User: The target is a DUF6683 family protein from Halomonas desiderata, possibly a single domain of it, and the binder is a nanobody.

Target sequence: MASQFDELLRYNQMDPTDLADALTAYTVVMWLVANDRLDGQSDPARLKAVSEQIGPQFRAAPELRSLSPEQRAAEYERVAAMSLYGIAAYTAFEQKGDRSAKAELQAAAQESMQRVGWDLAALDITHRGFKPRR

Starting nanobody: EVQLVESGGGLVQAGGSLRLSCVASGIIVSKDTMAWYRQPPGNERDWVATIYQDVTIYADSVKGRFTVSRDNAKNTLYLQMNSLEPEDTATYYCWDLKNKIWGQGTLVTVSS

Predicted structure:
């Protein structure tokens, strides 16, 4: 799980040794799942804008700065597993036409991000990062 | 017109290997989220693997035995299947998430 997530980060020009980049990528994956956007490639400029917008918030967060090296590794693995599961589950449910299971996945993605203050349904990804949806 | 054409299936003994191809037209294989599925005789289609941004995620039942790859020059998605078991007998399909299409499938039969 973690090694494939490392490749996903590198593909998007992110640093797999940086937990803030991992959390950024996870946030974007949850947004893509919640909003039915896994079918397209993200524009690199938009991904860079999101990283510049939210990465510093993760790096500055006291609860993340206080993690031991072991705790950071565990958080990385959890974030990697959740991101890869989201991608795999979405494509499996979409292929089967299982709308109920897909909606549950999307609700779980939405709920997990709302706990950290992010309403994925209210946001769009733009060239300036996350912006409120009109 | 978007088309996916699977090939490479056949009869193979347990422990053997096969390489399946999915030739695409009307899409760009290197850019799309794509997947392999299989339908065992008399059963529903099961997810095998998803490739997203050149990263492949596998079902537990095939992990370590199956490998997905792309050949961008030929616009082709591959499924390399090693250490085949009778339980792998199925019609294999590739699938494109954006267009929600499959090919006709290619039958793999693994004899014991």
């Amino acid at each position: 799980m973690a090694s494939q997530f490392d490749e996903l980060l590198r593909y998007n020009q992110m640093d797999p040794t940086d937990l803030a980049d991992a959390l950024t990528a996870y946030t974007v994956v949850m947004w893509l799942v919640a909003n039915d956007r896994l079918d397209g490639q993200s524009d690199p400029a938009r991904l860079k804008a999101v990283s510049e917008q939210i990465g510093p918030q993760f790096r500055a967060a006291p609860e993340l700065r206080s993690l031991s090296p072991e705790q950071r590794a565990a958080e990385y693995e959890r974030v990697a597993a959740m991101s890869l599961y989201g991608i795999a589950a979405y494509t499996a449910f979409e292929q089967k036409g299982d709308r109920s299971a897909k909606a549950e996945l999307q609700a779980a993605a939405q709920e997990s991000m709302q706990r950290v203050g992010w309403d994925l349904a209210a946001l769009d990804i733009t060239h300036r990062g996350f912006k409120p949806r009109r | 017109e978007v088309q996916l054409v699977e090939s490479g299936g056949g009869l193979v003994q347990a422990g053997g290997s096969l390489r399946l191809s999915c030739v695409a037209s009307g899409i760009i294989v290197s850019k799309d989220t794509m997947a392999w599925y299989r339908q065992p005789p008399g059963n529903e289609r099961d997810w095998v693997a998803t490739i997203y941004q050149d990263v492949t995620i596998y079902a537990d039942s095939v992990k370590g035995r199956f490998t997905v790859s792309r050949d961008n020059a030929k616009n082709t998605l591959y499924l390399q299947m090693n250490s085949l078991e009778p339980e792998d007998t199925a019609t294999y399909y590739c699938w494109d998430l954006k267009n929600k299409i499959w090919g006709q499938g290619t039958l793999v039969t693994v004899s014991s």

What does the site look like?

Model: It is mostly helical, including the target's Q4 to N12 and L84 to Q95, with a loop from L38 to S42. The nanobody meets it with all three CDRs and some framework residues. Numbering runs sequentially along each chain, without an antibody scheme. All structures and binding effects here are predicted rather than measured.

User: Each step mutates the incumbent, the best design so far. The binder's Y52, in CDR2, rests against the target's L8, L38 and I87. What's the verdict on Y52Q?

Model: Strongly unfavourable, with much weaker predicted binding. The variant has no reliable placement on the target. Glutamine's polar amide is probably a poor substitute for a broad ring among hydrophobic side chains.

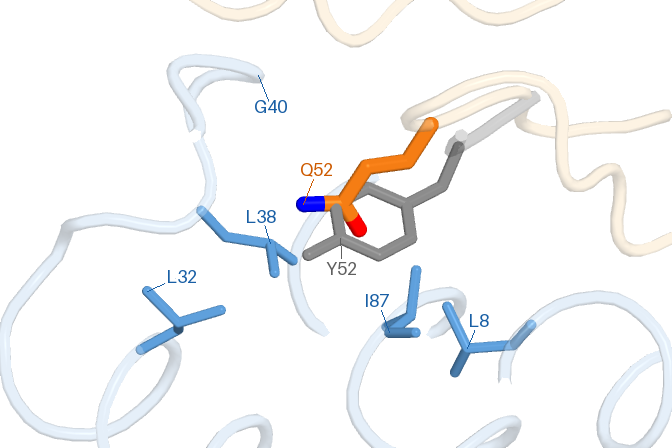
Y52Q near the target's L8, L38 and I87, with the old side chain gray, the new one orange and target residues blue. Throughout, dashed lines are the polar contacts of just the one model drawn; the discussion ignores those that don't recur across predictions.

User: Y52T puts threonine at that same hydrophobic patch. Relative to the incumbent, is it a tighter or a looser binder?

Model: Far looser, by prediction, and its position is uncertain too. Threonine is likely too short to span the patch as tyrosine does.

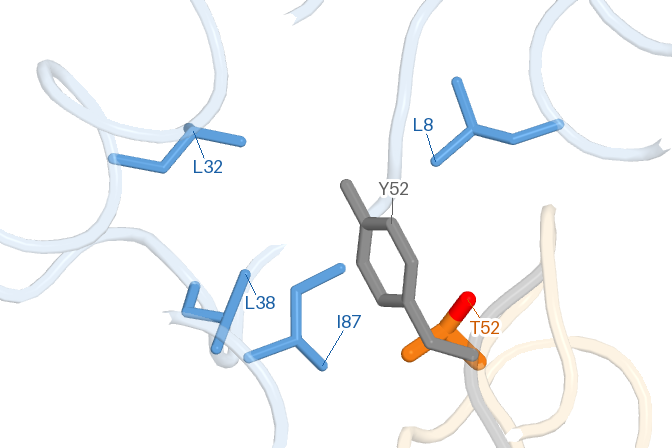
Y52T with the target's L8, L32, L38 and I87.

User: The binder's D54, also in CDR2, only grazes the target's Y11. Estimate whether D54W improves, impairs or maintains binding.

Model: It likely impairs binding severely. No dependable bound arrangement emerges. A light contact need not mean spare room, and tryptophan may be too bulky beside this helix.

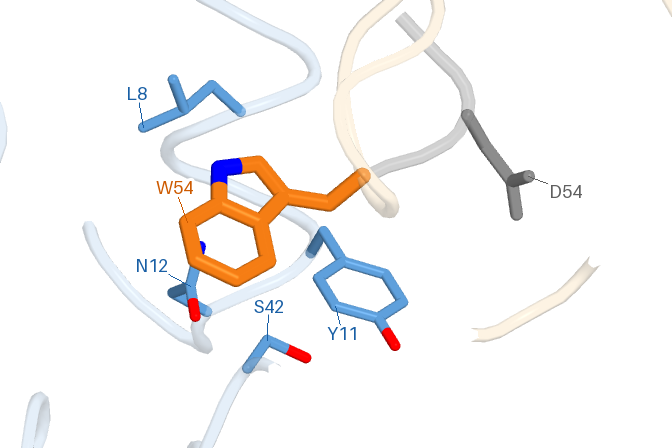
D54W with the target's L8, Y11, N12 and S42.

User: Y58, in the binder's CDR2, brushes the target's Q4. Is binding better after Y58T, or not?

Model: Not better. It's predicted to be worse. Threonine makes no consistent contact with the target. The ring might help support the binder's loop, but so faint a contact doesn't explain the loss.

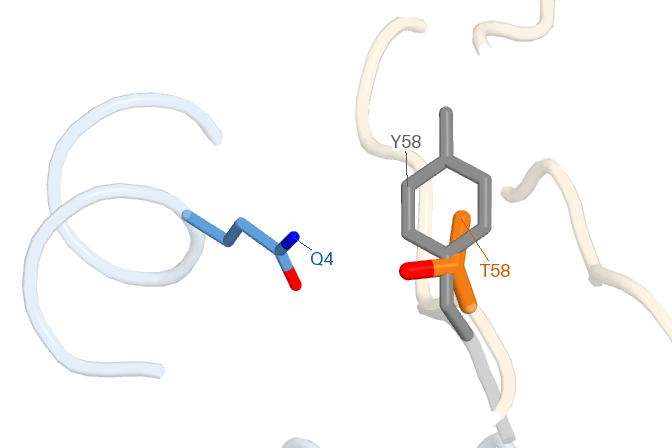
Y58T with the target's Q4.

User: In CDR3, the binder's K98 just reaches the target's D39. Does K98F leave binding intact?

Model: No, it is expected to impair binding heavily. How the variant would sit is unclear. One possibility is that the positive charge helps near the acidic D39, even without a salt bridge.

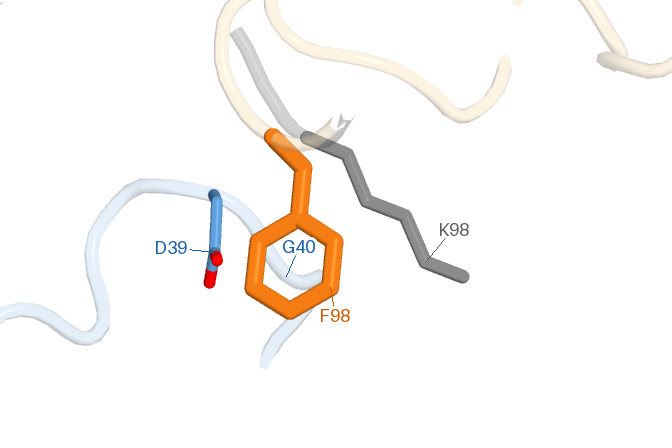
K98F laid onto the earlier design's pose, with the target's D39 and G40.

User: The binder's Q53, in CDR2, lies against the target's L8 and Y11 and hydrogen-bonds to N12. What's the verdict on Q53G?

Model: Very unfavourable, with far weaker modelled binding and no convincing pose. Glycine has no side chain for either packing or hydrogen bonding, and it may also loosen the loop.

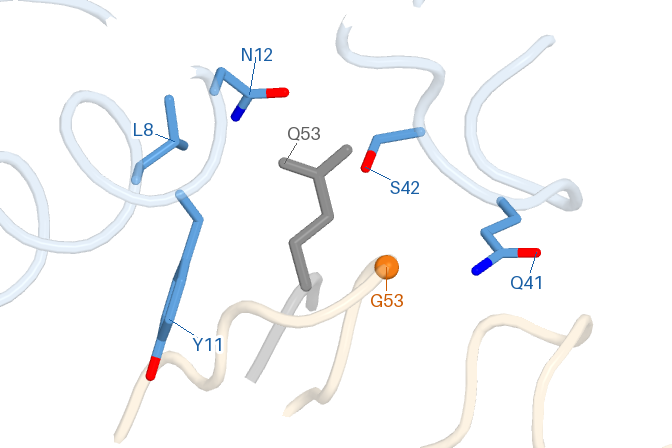
Q53G with the target's L8, Y11, N12, Q41 and S42.

User: I57, in the binder's CDR2, nestles against the target's L84 and I87. Is I57S tighter or looser than the incumbent?

Model: Much looser, the prediction says, with no trustworthy placement. Small, polar serine presumably leaves that hydrophobic helix surface poorly covered.

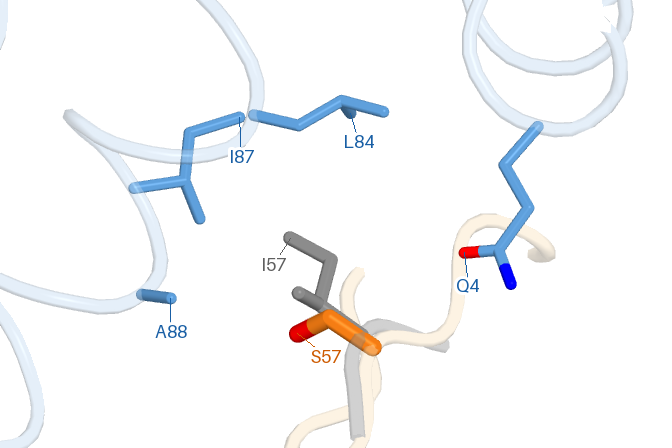
I57S laid onto the earlier design's pose, with the target's Q4, L84, I87 and A88.

User: Back to the lysine at the edge of the target's D39. Estimate whether K98S improves, impairs or maintains binding.

Model: It likely impairs binding greatly, and the pose is again unresolved. Since a small polar residue and a large aromatic one both lose, the missing charge is a plausible common cause. The slight original contact doesn't by itself explain such large effects.

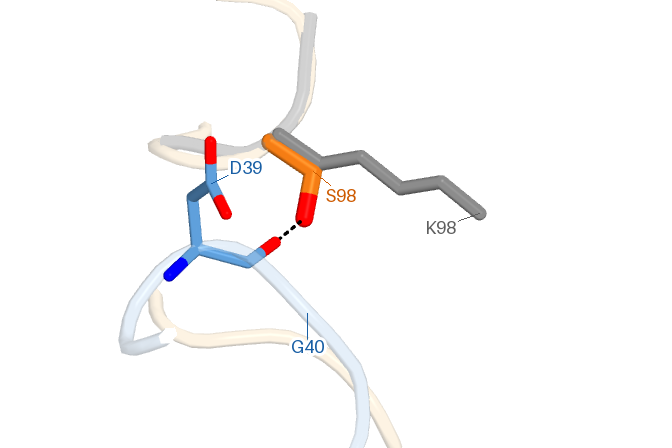
K98S with the target's D39 and G40.

User: The binder's V55, in CDR2, sits against the target's Q4, E7 and L8. Is binding better after V55W, or not?

Model: It's computed to be far worse. The variant finds no well-defined position. Valine is already close to the helix, so a double ring probably crowds it.

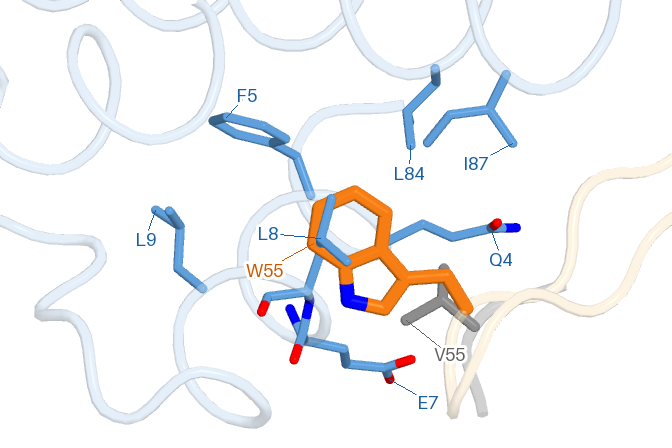
V55W laid onto the earlier design's pose, with target residues including Q4, E7 and L8.

User: Y52V replaces the tyrosine facing the target's L8, L38 and I87 with an aliphatic residue. Does it leave binding intact?

Model: No, predicted binding falls, though less than with glutamine or threonine. The pose remains uncertain. Hydrophobic character seems to help here, but valine lacks the ring's reach.

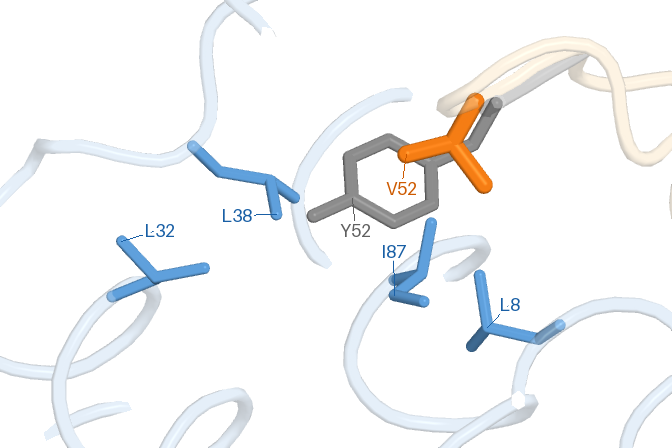
Y52V with the target's L8, L32, L38 and I87.

User: I57L swaps the isoleucine touching the target's L84 and I87 for its isomer. What's the verdict?

Model: Sharply unfavourable, with much weaker binding expected and no reliable pose. Leucine is similarly hydrophobic but branches farther from the backbone. Taken with serine, this suggests the position needs isoleucine's shape as well as its hydrophobicity.

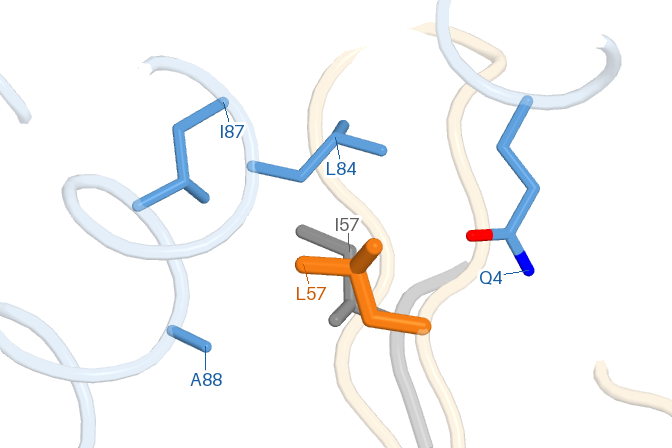
I57L with the target's Q4, L84, I87 and A88.

User: V55A trims the valine that meets the target's Q4, E7 and L8. Is it tighter or looser than the incumbent?

Model: Far tighter, by prediction, so it becomes the incumbent. Alanine keeps only the contact with Q4. The binder's T56 gains a side-chain hydrogen bond to that same glutamine, while its D54 now lies near the target's like-charged E7. A smaller side chain probably lets CDR2 settle more comfortably against the helix.

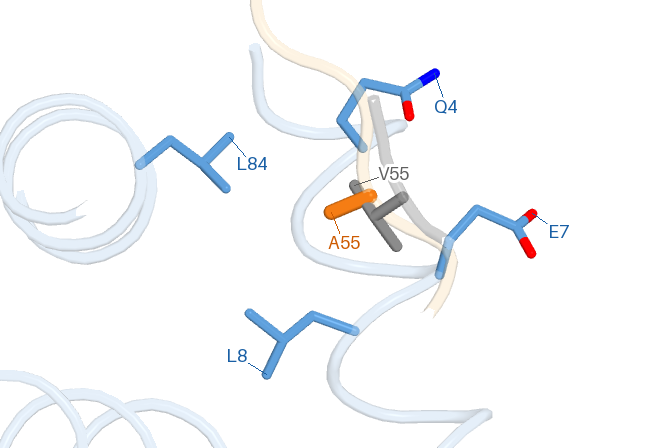
V55A with the target's Q4, E7, L8 and L84.

User: The incumbent's A55 now touches the target's Q4. Estimate whether A55L improves, impairs or maintains binding.

Model: It likely impairs binding badly, leaving no credible placement, so alanine stays. Valine, leucine and tryptophan all trail alanine, which points to limited space.

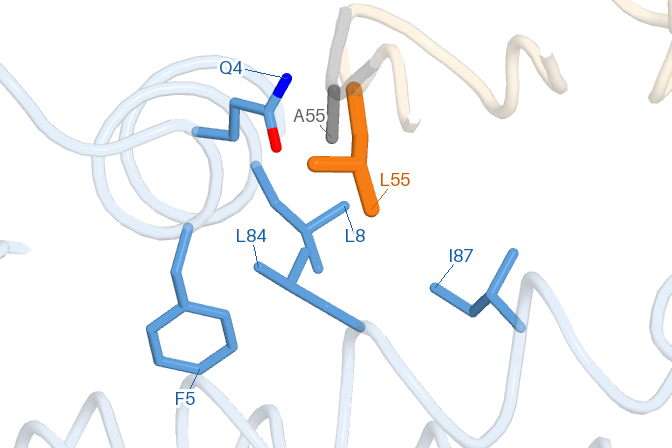
A55L with the target's Q4, F5, L8, L84 and I87.

User: In the incumbent, D54 rests on the target's Y11, close to E7. Is binding better after D54N, or not?

Model: Better, yes, as modelled, and this variant takes over with A55 retained. Asparagine lies against E7 and Y11 and hydrogen-bonds to the target's backbone at E7 and L8. The binder's Q53 also regains contact with L8. The amide likely removes charge repulsion and supplies a hydrogen-bond donor, without tryptophan's bulk.

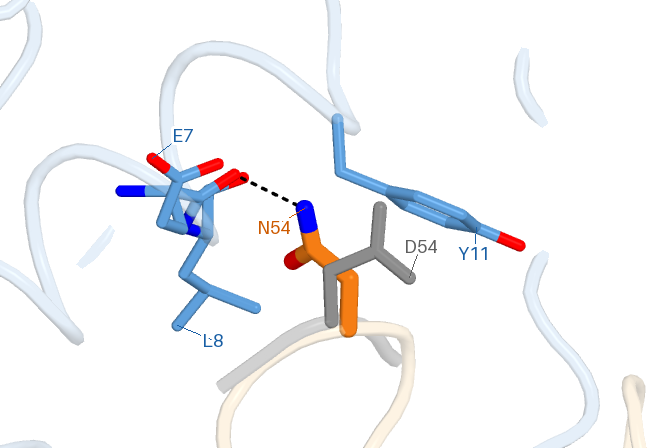
D54N with the target's E7, L8 and Y11.

User: The binder's T56, in CDR2, hydrogen-bonds to the target's Q4 through both backbone and side chain. Does T56G leave binding intact?

Model: Yes, and it is predicted to improve it, making this the incumbent. The backbone bond survives without the side chain. In CDR1, the binder's D32 gains contact with the target's Q41 and hydrogen bonds to the backbone and side chain of S42.

There are losses too: the binder's W47 leaves the target's A92, I57 leaves I87, and T50 gives up its hydrogen bond to T91. Glycine may let the loop bend so that the nanobody reseats, though the contacts alone don't show why the trade pays.

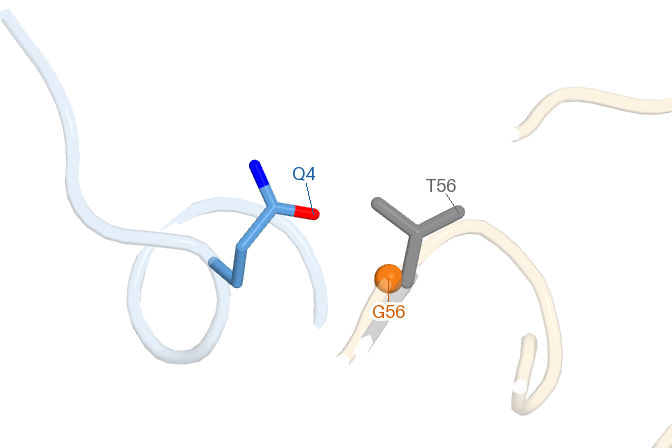
T56G with the target's Q4.

User: Which design is best overall?

Model: The one carrying V55A, D54N and T56G. It is predicted to bind far better than the start, and its interface is modelled with confidence.

Final nanobody: EVQLVESGGGLVQAGGSLRLSCVASGIIVSKDTMAWYRQPPGNERDWVATIYQNAGIYADSVKGRFTVSRDNAKNTLYLQMNSLEPEDTATYYCWDLKNKIWGQGTLVTVSS

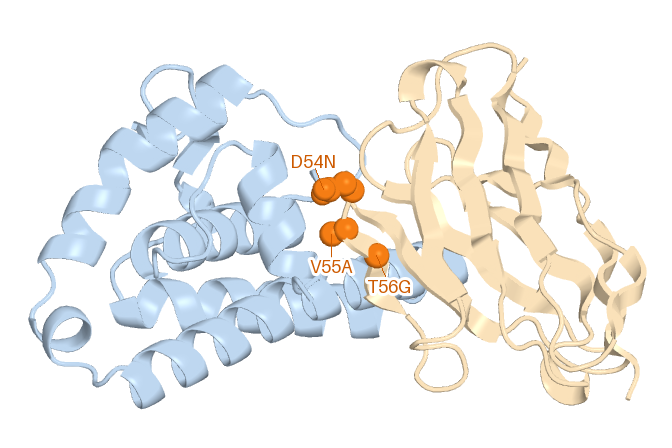
The whole final complex, with the target pale blue, the binder pale orange and the side chains that differ from the start as orange spheres.

User: What does this target want from a binder?

Model: The predictions favor a CDR2 with firm anchors around a compact turn. The binder's Y52 supplies a broad aromatic ring for the target's L8, L38 and I87. Q53 reaches across L8 and Y11 to hydrogen-bond with N12 and S42, and I57 offers a branched hydrophobic shape to L84, Y85 and A88. Between them, the target's Q4 to Y11 stretch suits a neutral amide at binder position 54, alanine at 55 and glycine at 56.

The modelled interface also includes the binder's D32 at the target's S42, L97 across L38 and Y90, W95 against E94 and Q95, and a salt bridge from K100 to E94, though no mutation tests those positions.

The predictions favor keeping the binder's Y58 and K98 despite their faint contacts. They argue against bulk at 54 or 55, a negative charge beside the target's E7, and shrinking or reshaping the anchors at 52, 53 and 57.